Side-chain replacements in a minibinder for an LpdD-like protein

The target, an LpdD-like chaperone-like domain-containing protein from Bacillota: MINLIEKQIVLLDRIVQVSVCRTECGIQVLIAGGDRSHIGAVSIVDEKSNLISHVFEGHKDHVISDRWAVKLYERFLVPVVVSAGIHYDKITPDGIKTVIEEIEKLLEEVMAYE

The starting minibinder, 76 residues long: NELIKEAKDLIKEVEEFLMLAEEGGDTKHKELYKELEEVLKKLKEAYEKAKKGEFESLEKYYEKAEEVMERLVNAN

Computed backbone of the complex, before any changes:
């Protein structure tokens, strides 16, 4: 059975999309948004709980995708792939704090699924 | 112990903060961001020592990182 969970929020006047594709033996996640959605990193937690990441040149989005992959593996005990790309132009420190808090809330919402 | 777990979480939060700041091109707080990067390095070192039972500096750098983060957020 394939279950698709889509969450879309308005965050600092921009859309952030989280799409979760859950299968019996795996989870795939897309996190994208801000002023420019893109792919900054892809993180994998495999069936032996090993974290493997690819970070695109000039990006550090693996700090987000690594956390999601690890937390979702811990919660659901299946392999996880997470692609993350969030970019905001001219973001302020207060805005950064808001983005971090809202992304964490979305992770908690996804982890709460049965 | 609880402080070790809290430090691990703070390290991840600071790393996310720096990633979003770097990609967004915020240059107004350059010195504070540099201070945060330096404190993060020290916090990571203190965290690794604490995992080995050497707790001398963990709370110090945890509190310093929180202080720099608060200064950044309030510097608008």
């Amino acid at each position: 059975m394939i279950n698709l969970i889509e969450k879309q929020i308005v965050l600092l006047d921009r859309i952030v999309q989280v799409s979760v594709c859950r299968t019996e033996c795996g989870i795939q996640v897309l996190i994208a948004g801000g002023d420019r959605s893109h792919i900054g990193a892809v993180s994998i937690v495999d069936e032996k709980s090993n974290l493997i990441s690819h970070v695109f040149e000039g990006h550090k989005d693996h700090v987000i995708s690594d956390r999601w992959a690890v937390k979702l593996y811990e919660r659901f005990l299946v392999p996880v792939v997470v692609s993350a790309g969030i970019h905001y132009d001219k973001i302020t420190p207060d805005g950064i704090k808001t983005v971090i808090e809202e992304i964490e809330k979305l992770l908690e919402e996804v982890m709460a699924y049965e | 112990n609880e402080l070790i777990k809290e430090a691990k979480d703070l390290i991840k939060e600071v790393e996310e903060f720096l990633m979003l700041a770097e990609e967004g091109g915020d240059t107004k707080h350059k010195e504070l961001y540099k201070e945060l990067e330096e404190v993060l390095k020290k916090l990571k070192e203190a965290y690794e020592k604490a995992k080995k039972g050497e707790f001398e500096s963990l709370e110090k750098y945890y509190e310093k990182a929180e202080e720099v983060m608060e200064r950044l957020v309030n510097a608008n």

The site combines the target's nonpolar V63, I64, P93, I96, V99 and I100 with its charged K60, D61, R67, K71 and K97, all in helices, and a strand and loop running from I86 to T92. The binder meets it mainly with helix 1, assisted by helix 3. All structures and outcomes here are computed rather than measured, so read every effect on binding as a prediction. Each step alters the running best binder, initially the starting design, and is compared with it.

Step 1. Would the variant with E to S at position 23 and V to K at position 73 be a stronger or a weaker candidate for binding?

Prediction: Weaker, it seems. The binder's E23 originally hydrogen-bonds through backbone to target H87, and its V73 rests against target K97. The variant cannot be placed reliably, so its contacts are unknown. A lysine beside target K97 may be repelled, but neither replacement is isolated.

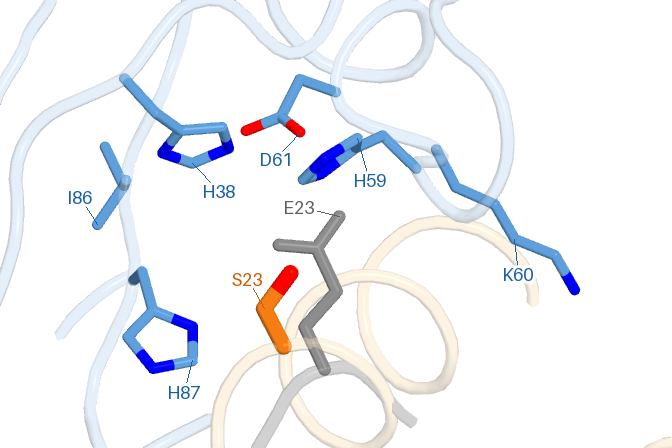
E to S at position 23, with the old side chain gray, the new one orange, and target residues including D61 and H87 blue. In every panel, a dashed line is a polar contact in that particular model; the discussion ignores those that don't recur across predictions.

Step 2. For E to W at position 16 with V to Q at position 73, in which direction does binding change, if any?

Prediction: Downward; binding deteriorates. Beforehand, binder E16 lies against the target's V63, I64 and I100, and binder V73 against its K97. Afterward, no dependable bound arrangement emerges. Tryptophan's bulk or the loss of valine's packing could be responsible.

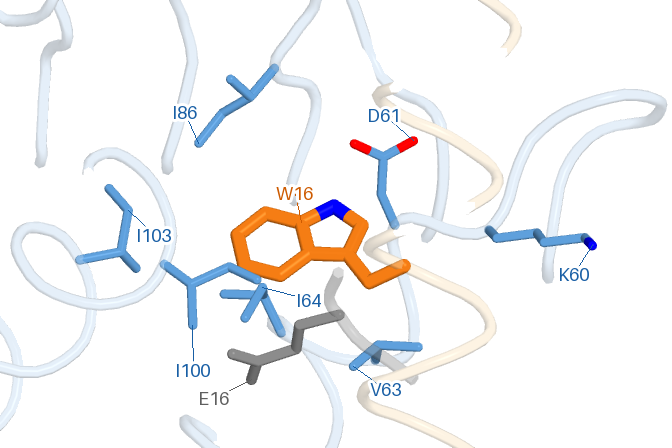
E to W at position 16, near target V63, I64 and I100.

Step 3. What happens to binding if we go with K to D at position 12?

Prediction: It improves greatly. On helix 1, the binder's K12 has no steady partner, whereas D12 forms a salt bridge with target R67. Binder D9 also gains salt bridges to target R67 and K71, while binder M19 loses touch with target D61. Reversing the charge probably lets this stretch settle against a positive patch. This variant becomes the running best.

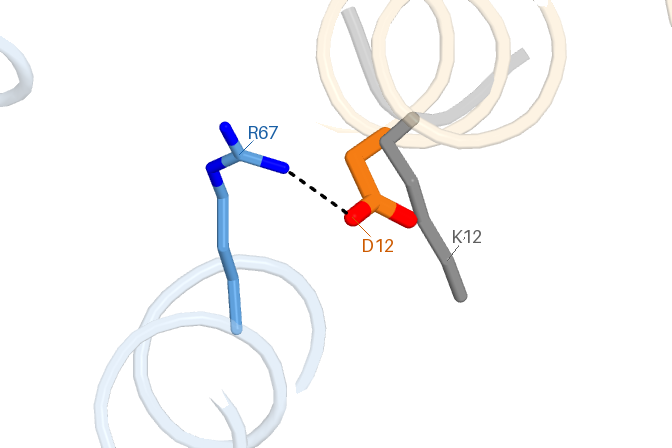
K to D at position 12, beside target R67.

Step 4. Would L to F at position 72 make a stronger or a weaker candidate?

Prediction: Much weaker, it seems. Leucine and phenylalanine both reach from helix 3 to target P93, so the contacts do not explain the drop. The larger, rigid ring may simply fit poorly.

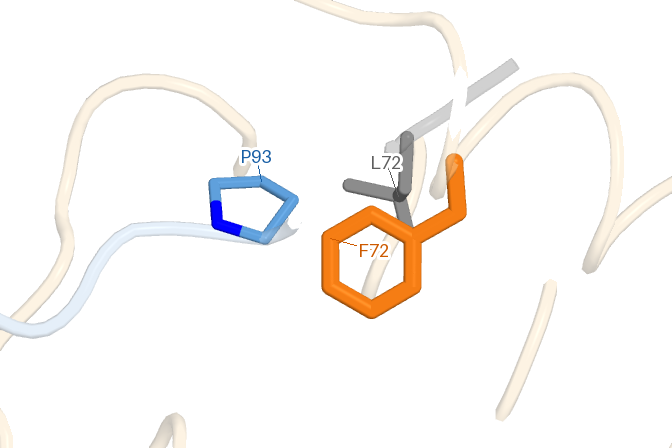
L to F at position 72, beside target P93.

Step 5. For E to I at position 16, which way does binding move, if at all?

Prediction: Upward; binding improves. Isoleucine meets the target's V63, I64 and I100, just as glutamate does. These partners are hydrophobic, so the likely benefit is covering them without the cost of burying a charge. I16 joins D12 in the running best.

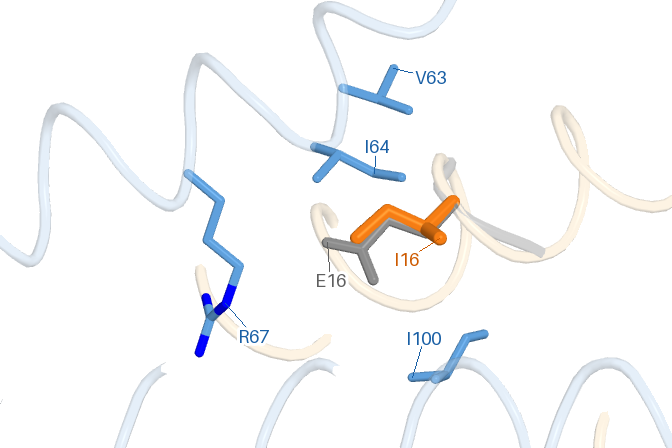
E to I at position 16, among target V63, I64 and I100.

Step 6. What happens to binding with D to Y at position 12?

Prediction: It gets much weaker. Tyrosine leans on target V63 and R67 but cannot keep aspartate's salt bridge, and the bridge from binder D9 to target K71 also disappears. Since lysine fares poorly too, negative charge appears to be what matters here.

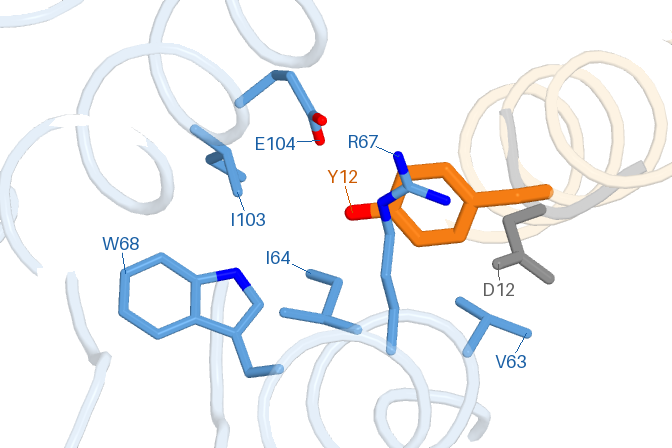
D to Y at position 12, near target V63 and R67.

Step 7. Would E to N at position 23 give a stronger or a weaker binder?

Prediction: Neither; it seems equivalent. Glutamate hydrogen-bonds to target H87 but sits near the like-charged target D61. Asparagine simply rests against the histidine. Losing the bond and relieving the repulsion may cancel out. The running best keeps E23.

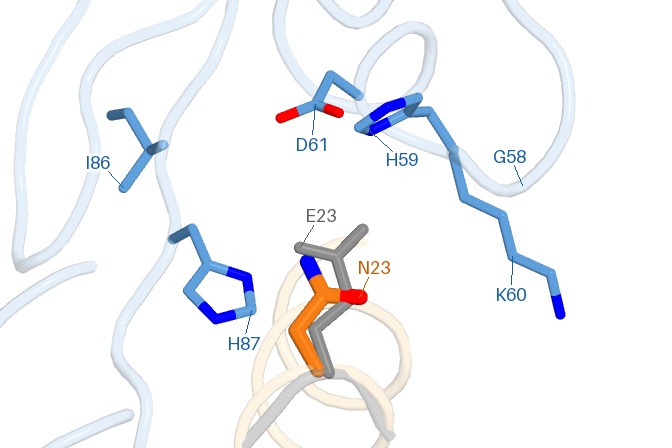
E to N at position 23, near target D61 and H87.

Step 8. For L to Y at position 20, what is the direction of any change in binding?

Prediction: Downward. Tyrosine keeps leucine's contacts with target I96 and V99, reaches target I64 and hydrogen-bonds to the backbone of target I86. However, the backbone hydrogen bond between binder G24 and target K90 is lost. The bigger ring may push the end of helix 1 out of place.

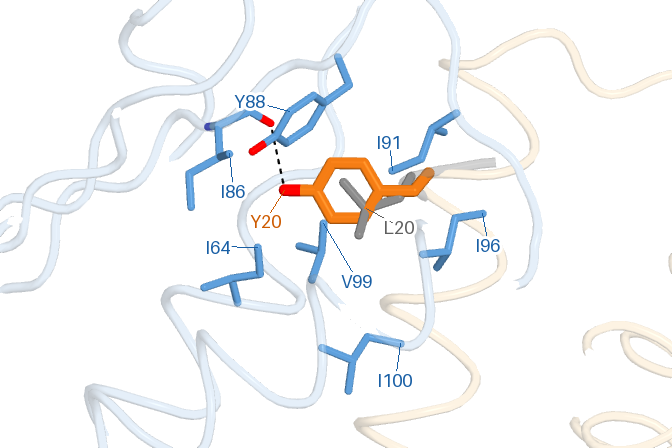
L to Y at position 20, among target I64, I86, I96 and V99.

Step 9. What happens to binding if we choose M to F at position 19?

Prediction: It is roughly unchanged. Phenylalanine covers target K60, V63 and I64 like methionine, and adds target D61. Binder E23 gains packing against target H87, while binder G24 loses its bond to target K90. These shifts may offset each other, and the running best keeps M19.

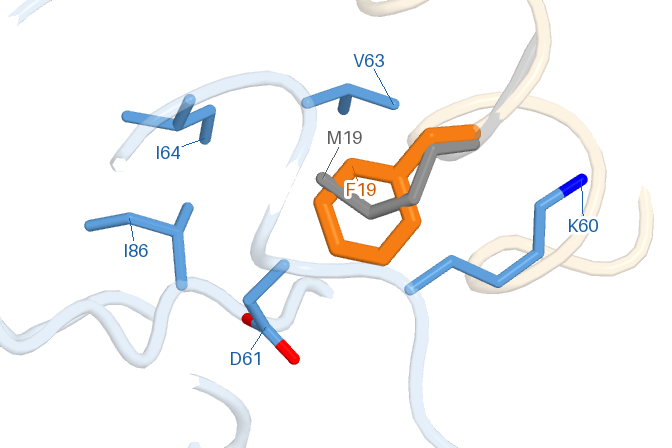
M to F at position 19, near target K60, D61, V63 and I64.

Step 10. Would E to K at position 63 strengthen or weaken the candidate?

Prediction: Neither, it seems. This position on the binder's helix 3 has no lasting target contact with either side chain, which probably explains why a charge reversal matters so little. It is not carried forward.

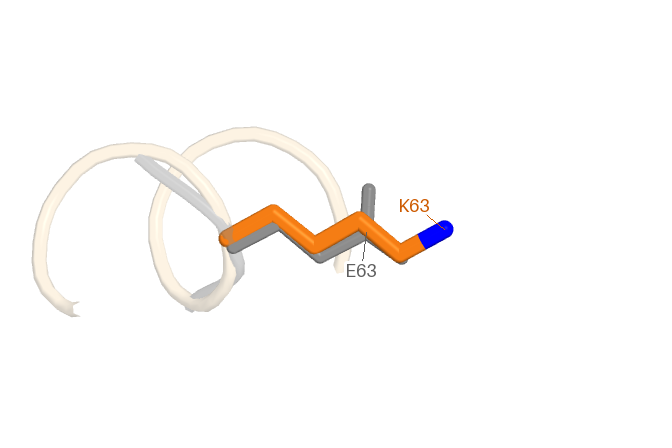
E to K at position 63, with no target residue close enough to draw.

Step 11. For E to D at position 15, which way does binding shift, if at all?

Prediction: No directional change. The shorter acid still touches target V63, suggesting that glutamate's extra reach is unnecessary. The running best retains E15.

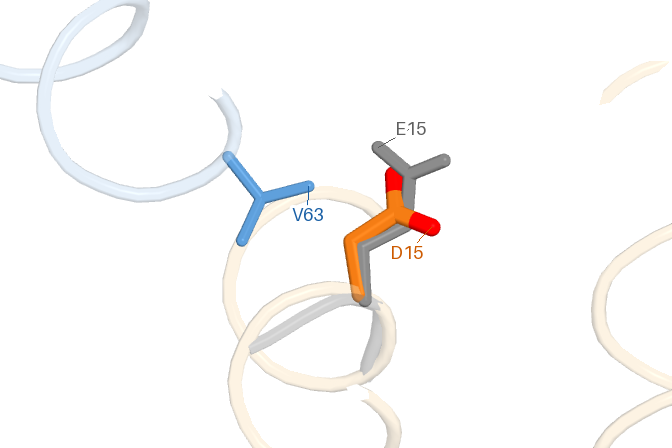
E to D at position 15, beside target V63.

Step 12. What happens to binding with E to Q at both positions 15 and 22?

Prediction: Very little. Binder Q15 maintains the contact with target V63. At position 22, a salt bridge to target K60 gives way to a hydrogen bond and packing with that lysine, apparently an adequate substitute. The running best stays as it is.

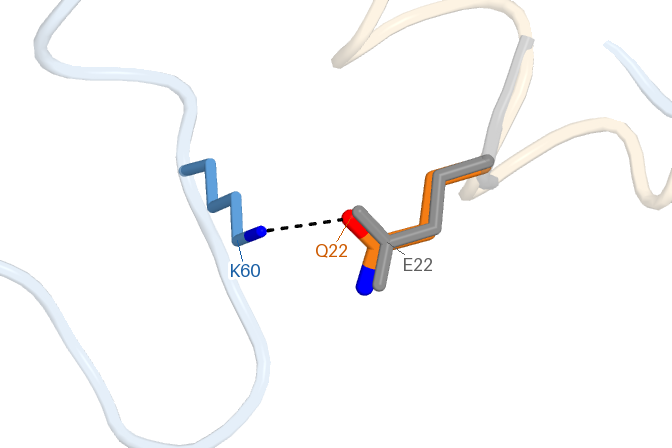
E to Q at position 22, beside target K60.

Step 13. Would M to D at position 19 with E to S at position 23 make a stronger or a weaker candidate?

Prediction: Far weaker, it seems. Aspartate abandons methionine's contacts with target V63 and I64. It hydrogen-bonds to the backbone of target K60 but brings negative charge close to target D61. Serine loses glutamate's bond to target H87, only brushing it and neighboring Y88 and D89, and binder G24 releases target K90. This pair alone cannot show which replacement does the damage.

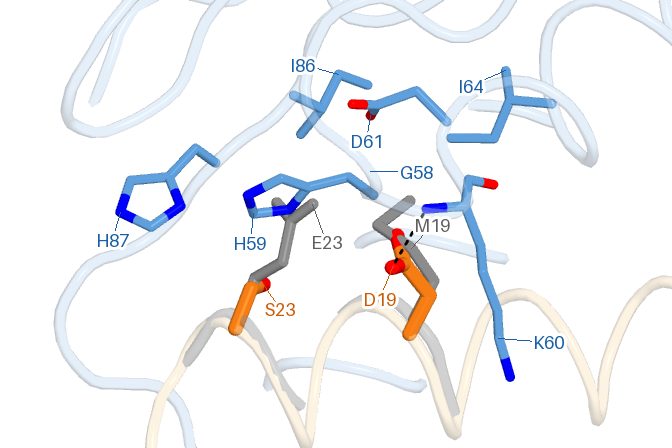
M to D at position 19 and E to S at position 23, near target K60, D61 and H87.

Step 14. For M to D at position 19 alone, what is the direction of any change?

Prediction: Sharply downward; binding deteriorates. Aspartate keeps contact with target K60 but not with target V63 or I64. This replacement is therefore enough for a large predicted loss without the serine.

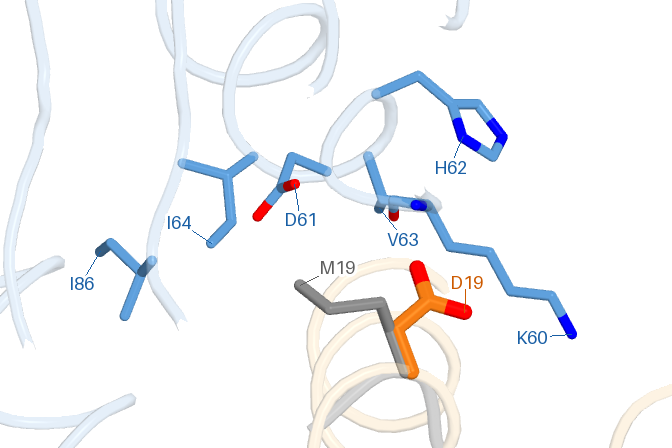
M to D at position 19, near target K60, D61, V63 and I64.

Step 15. What happens to binding if we go with M to A at position 19?

Prediction: It stays about the same. Alanine also retains only target K60, while binder E23 moves its hydrogen bond from target H87 to the backbone of target K60. Lost packing is thus unlikely to explain aspartate's penalty; an acid near target D61 is the more plausible cause. The running best still carries M19.

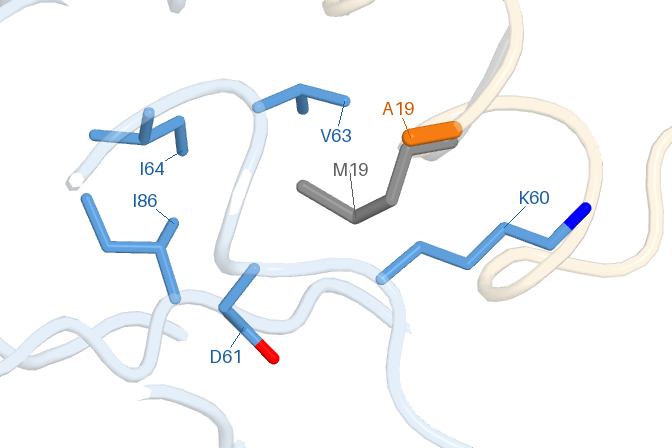
M to A at position 19, near target K60, V63 and I64.

Step 16. Would F to L at position 17 give a stronger or a weaker binder?

Prediction: Weaker, it seems. Phenylalanine spans the target's P93, I96 and I100, of which leucine reaches only I96. The smaller side chain probably covers too little of this hydrophobic surface.

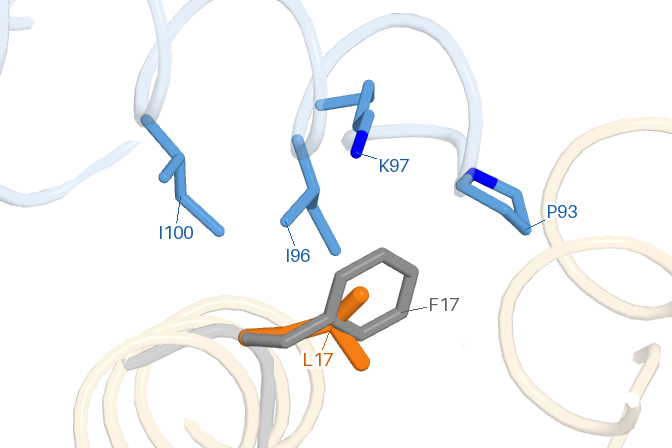
F to L at position 17, near target P93, I96 and I100.

Step 17. For F to Y at position 17 with E to Y at position 23, which way does binding go, if either?

Prediction: Downward. Binder Y17 preserves phenylalanine's packing and adds a hydrogen bond to the backbone of target P93. Binder Y23 trades the bond to target H87 for bonds to the target's H59, D61 and K60 backbone, lying against its D61, I86 and H87. The added contacts do not explain the loss. Burying hydroxyl groups may be costly, but neither tyrosine is tested alone.

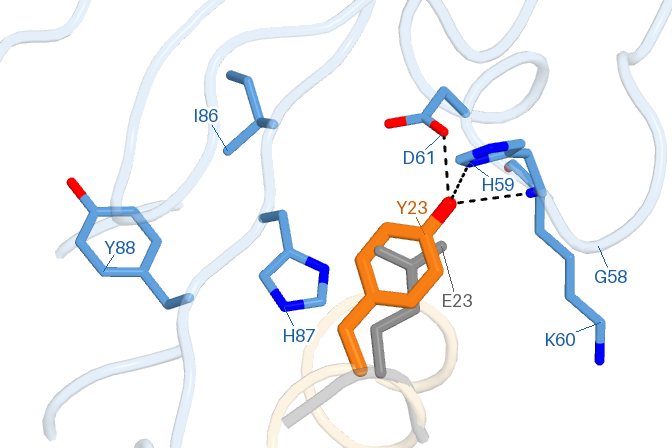
E to Y at position 23, among target H59, K60, D61 and H87.

Step 18. What happens to binding with E to T at position 23 and D to E at position 26?

Prediction: It improves. Threonine removes the negative charge near target D61 and gives up the bond to target H87, now merely grazing it. At loop position 26, either acid only skims target I91 and P93. Less repulsion may help, but asparagine also removes that charge without a gain, so the contacts do not settle the cause. Both replacements enter the running best and share the credit.

The best design overall carries D12, I16, T23 and E26, and is predicted to bind far better than the start: NELIKEAKDLIDEVEIFLMLAETGGETKHKELYKELEEVLKKLKEAYEKAKKGEFESLEKYYEKAEEVMERLVNAN

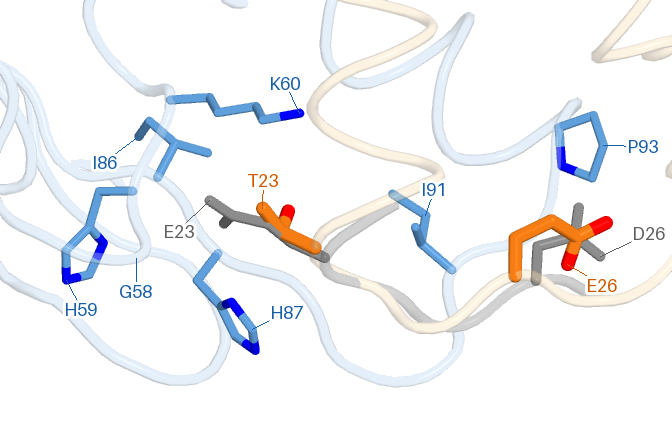
E to T at position 23 and D to E at position 26, near target H87, I91 and P93.



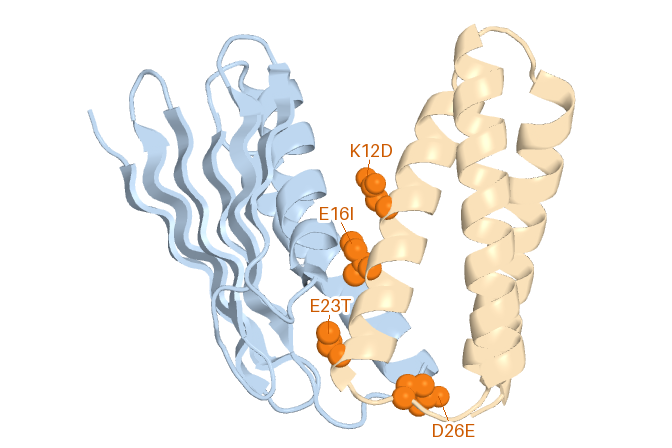
The final complex, with the target pale blue, the binder pale orange and side chains that differ from the start as orange spheres.

The predictions favor an interface carried by the binder's helix 1. Acids at positions 9 and 12 pair with the target's R67 and K71 patch. Isoleucine at 16, phenylalanine at 17 and leucine at 20 cover the hydrophobic center, and binder G24 bonds to the backbone of target K90. Threonine at 23 and glutamate at 26 are favored as a pair. Positions 15 and 22 accept acids or glutamine, and position 19 accepts small or large nonpolar side chains.

The predictions disfavor lysine or tyrosine at 12, glutamate at 16, leucine at 17, aspartate at 19, and the aromatic replacements at 20 and 72. Valine at 73, against target D94 and K97, is worth keeping, though it is only ever replaced alongside another residue. Overall, they favor matching charge and shape over simply adding contacts.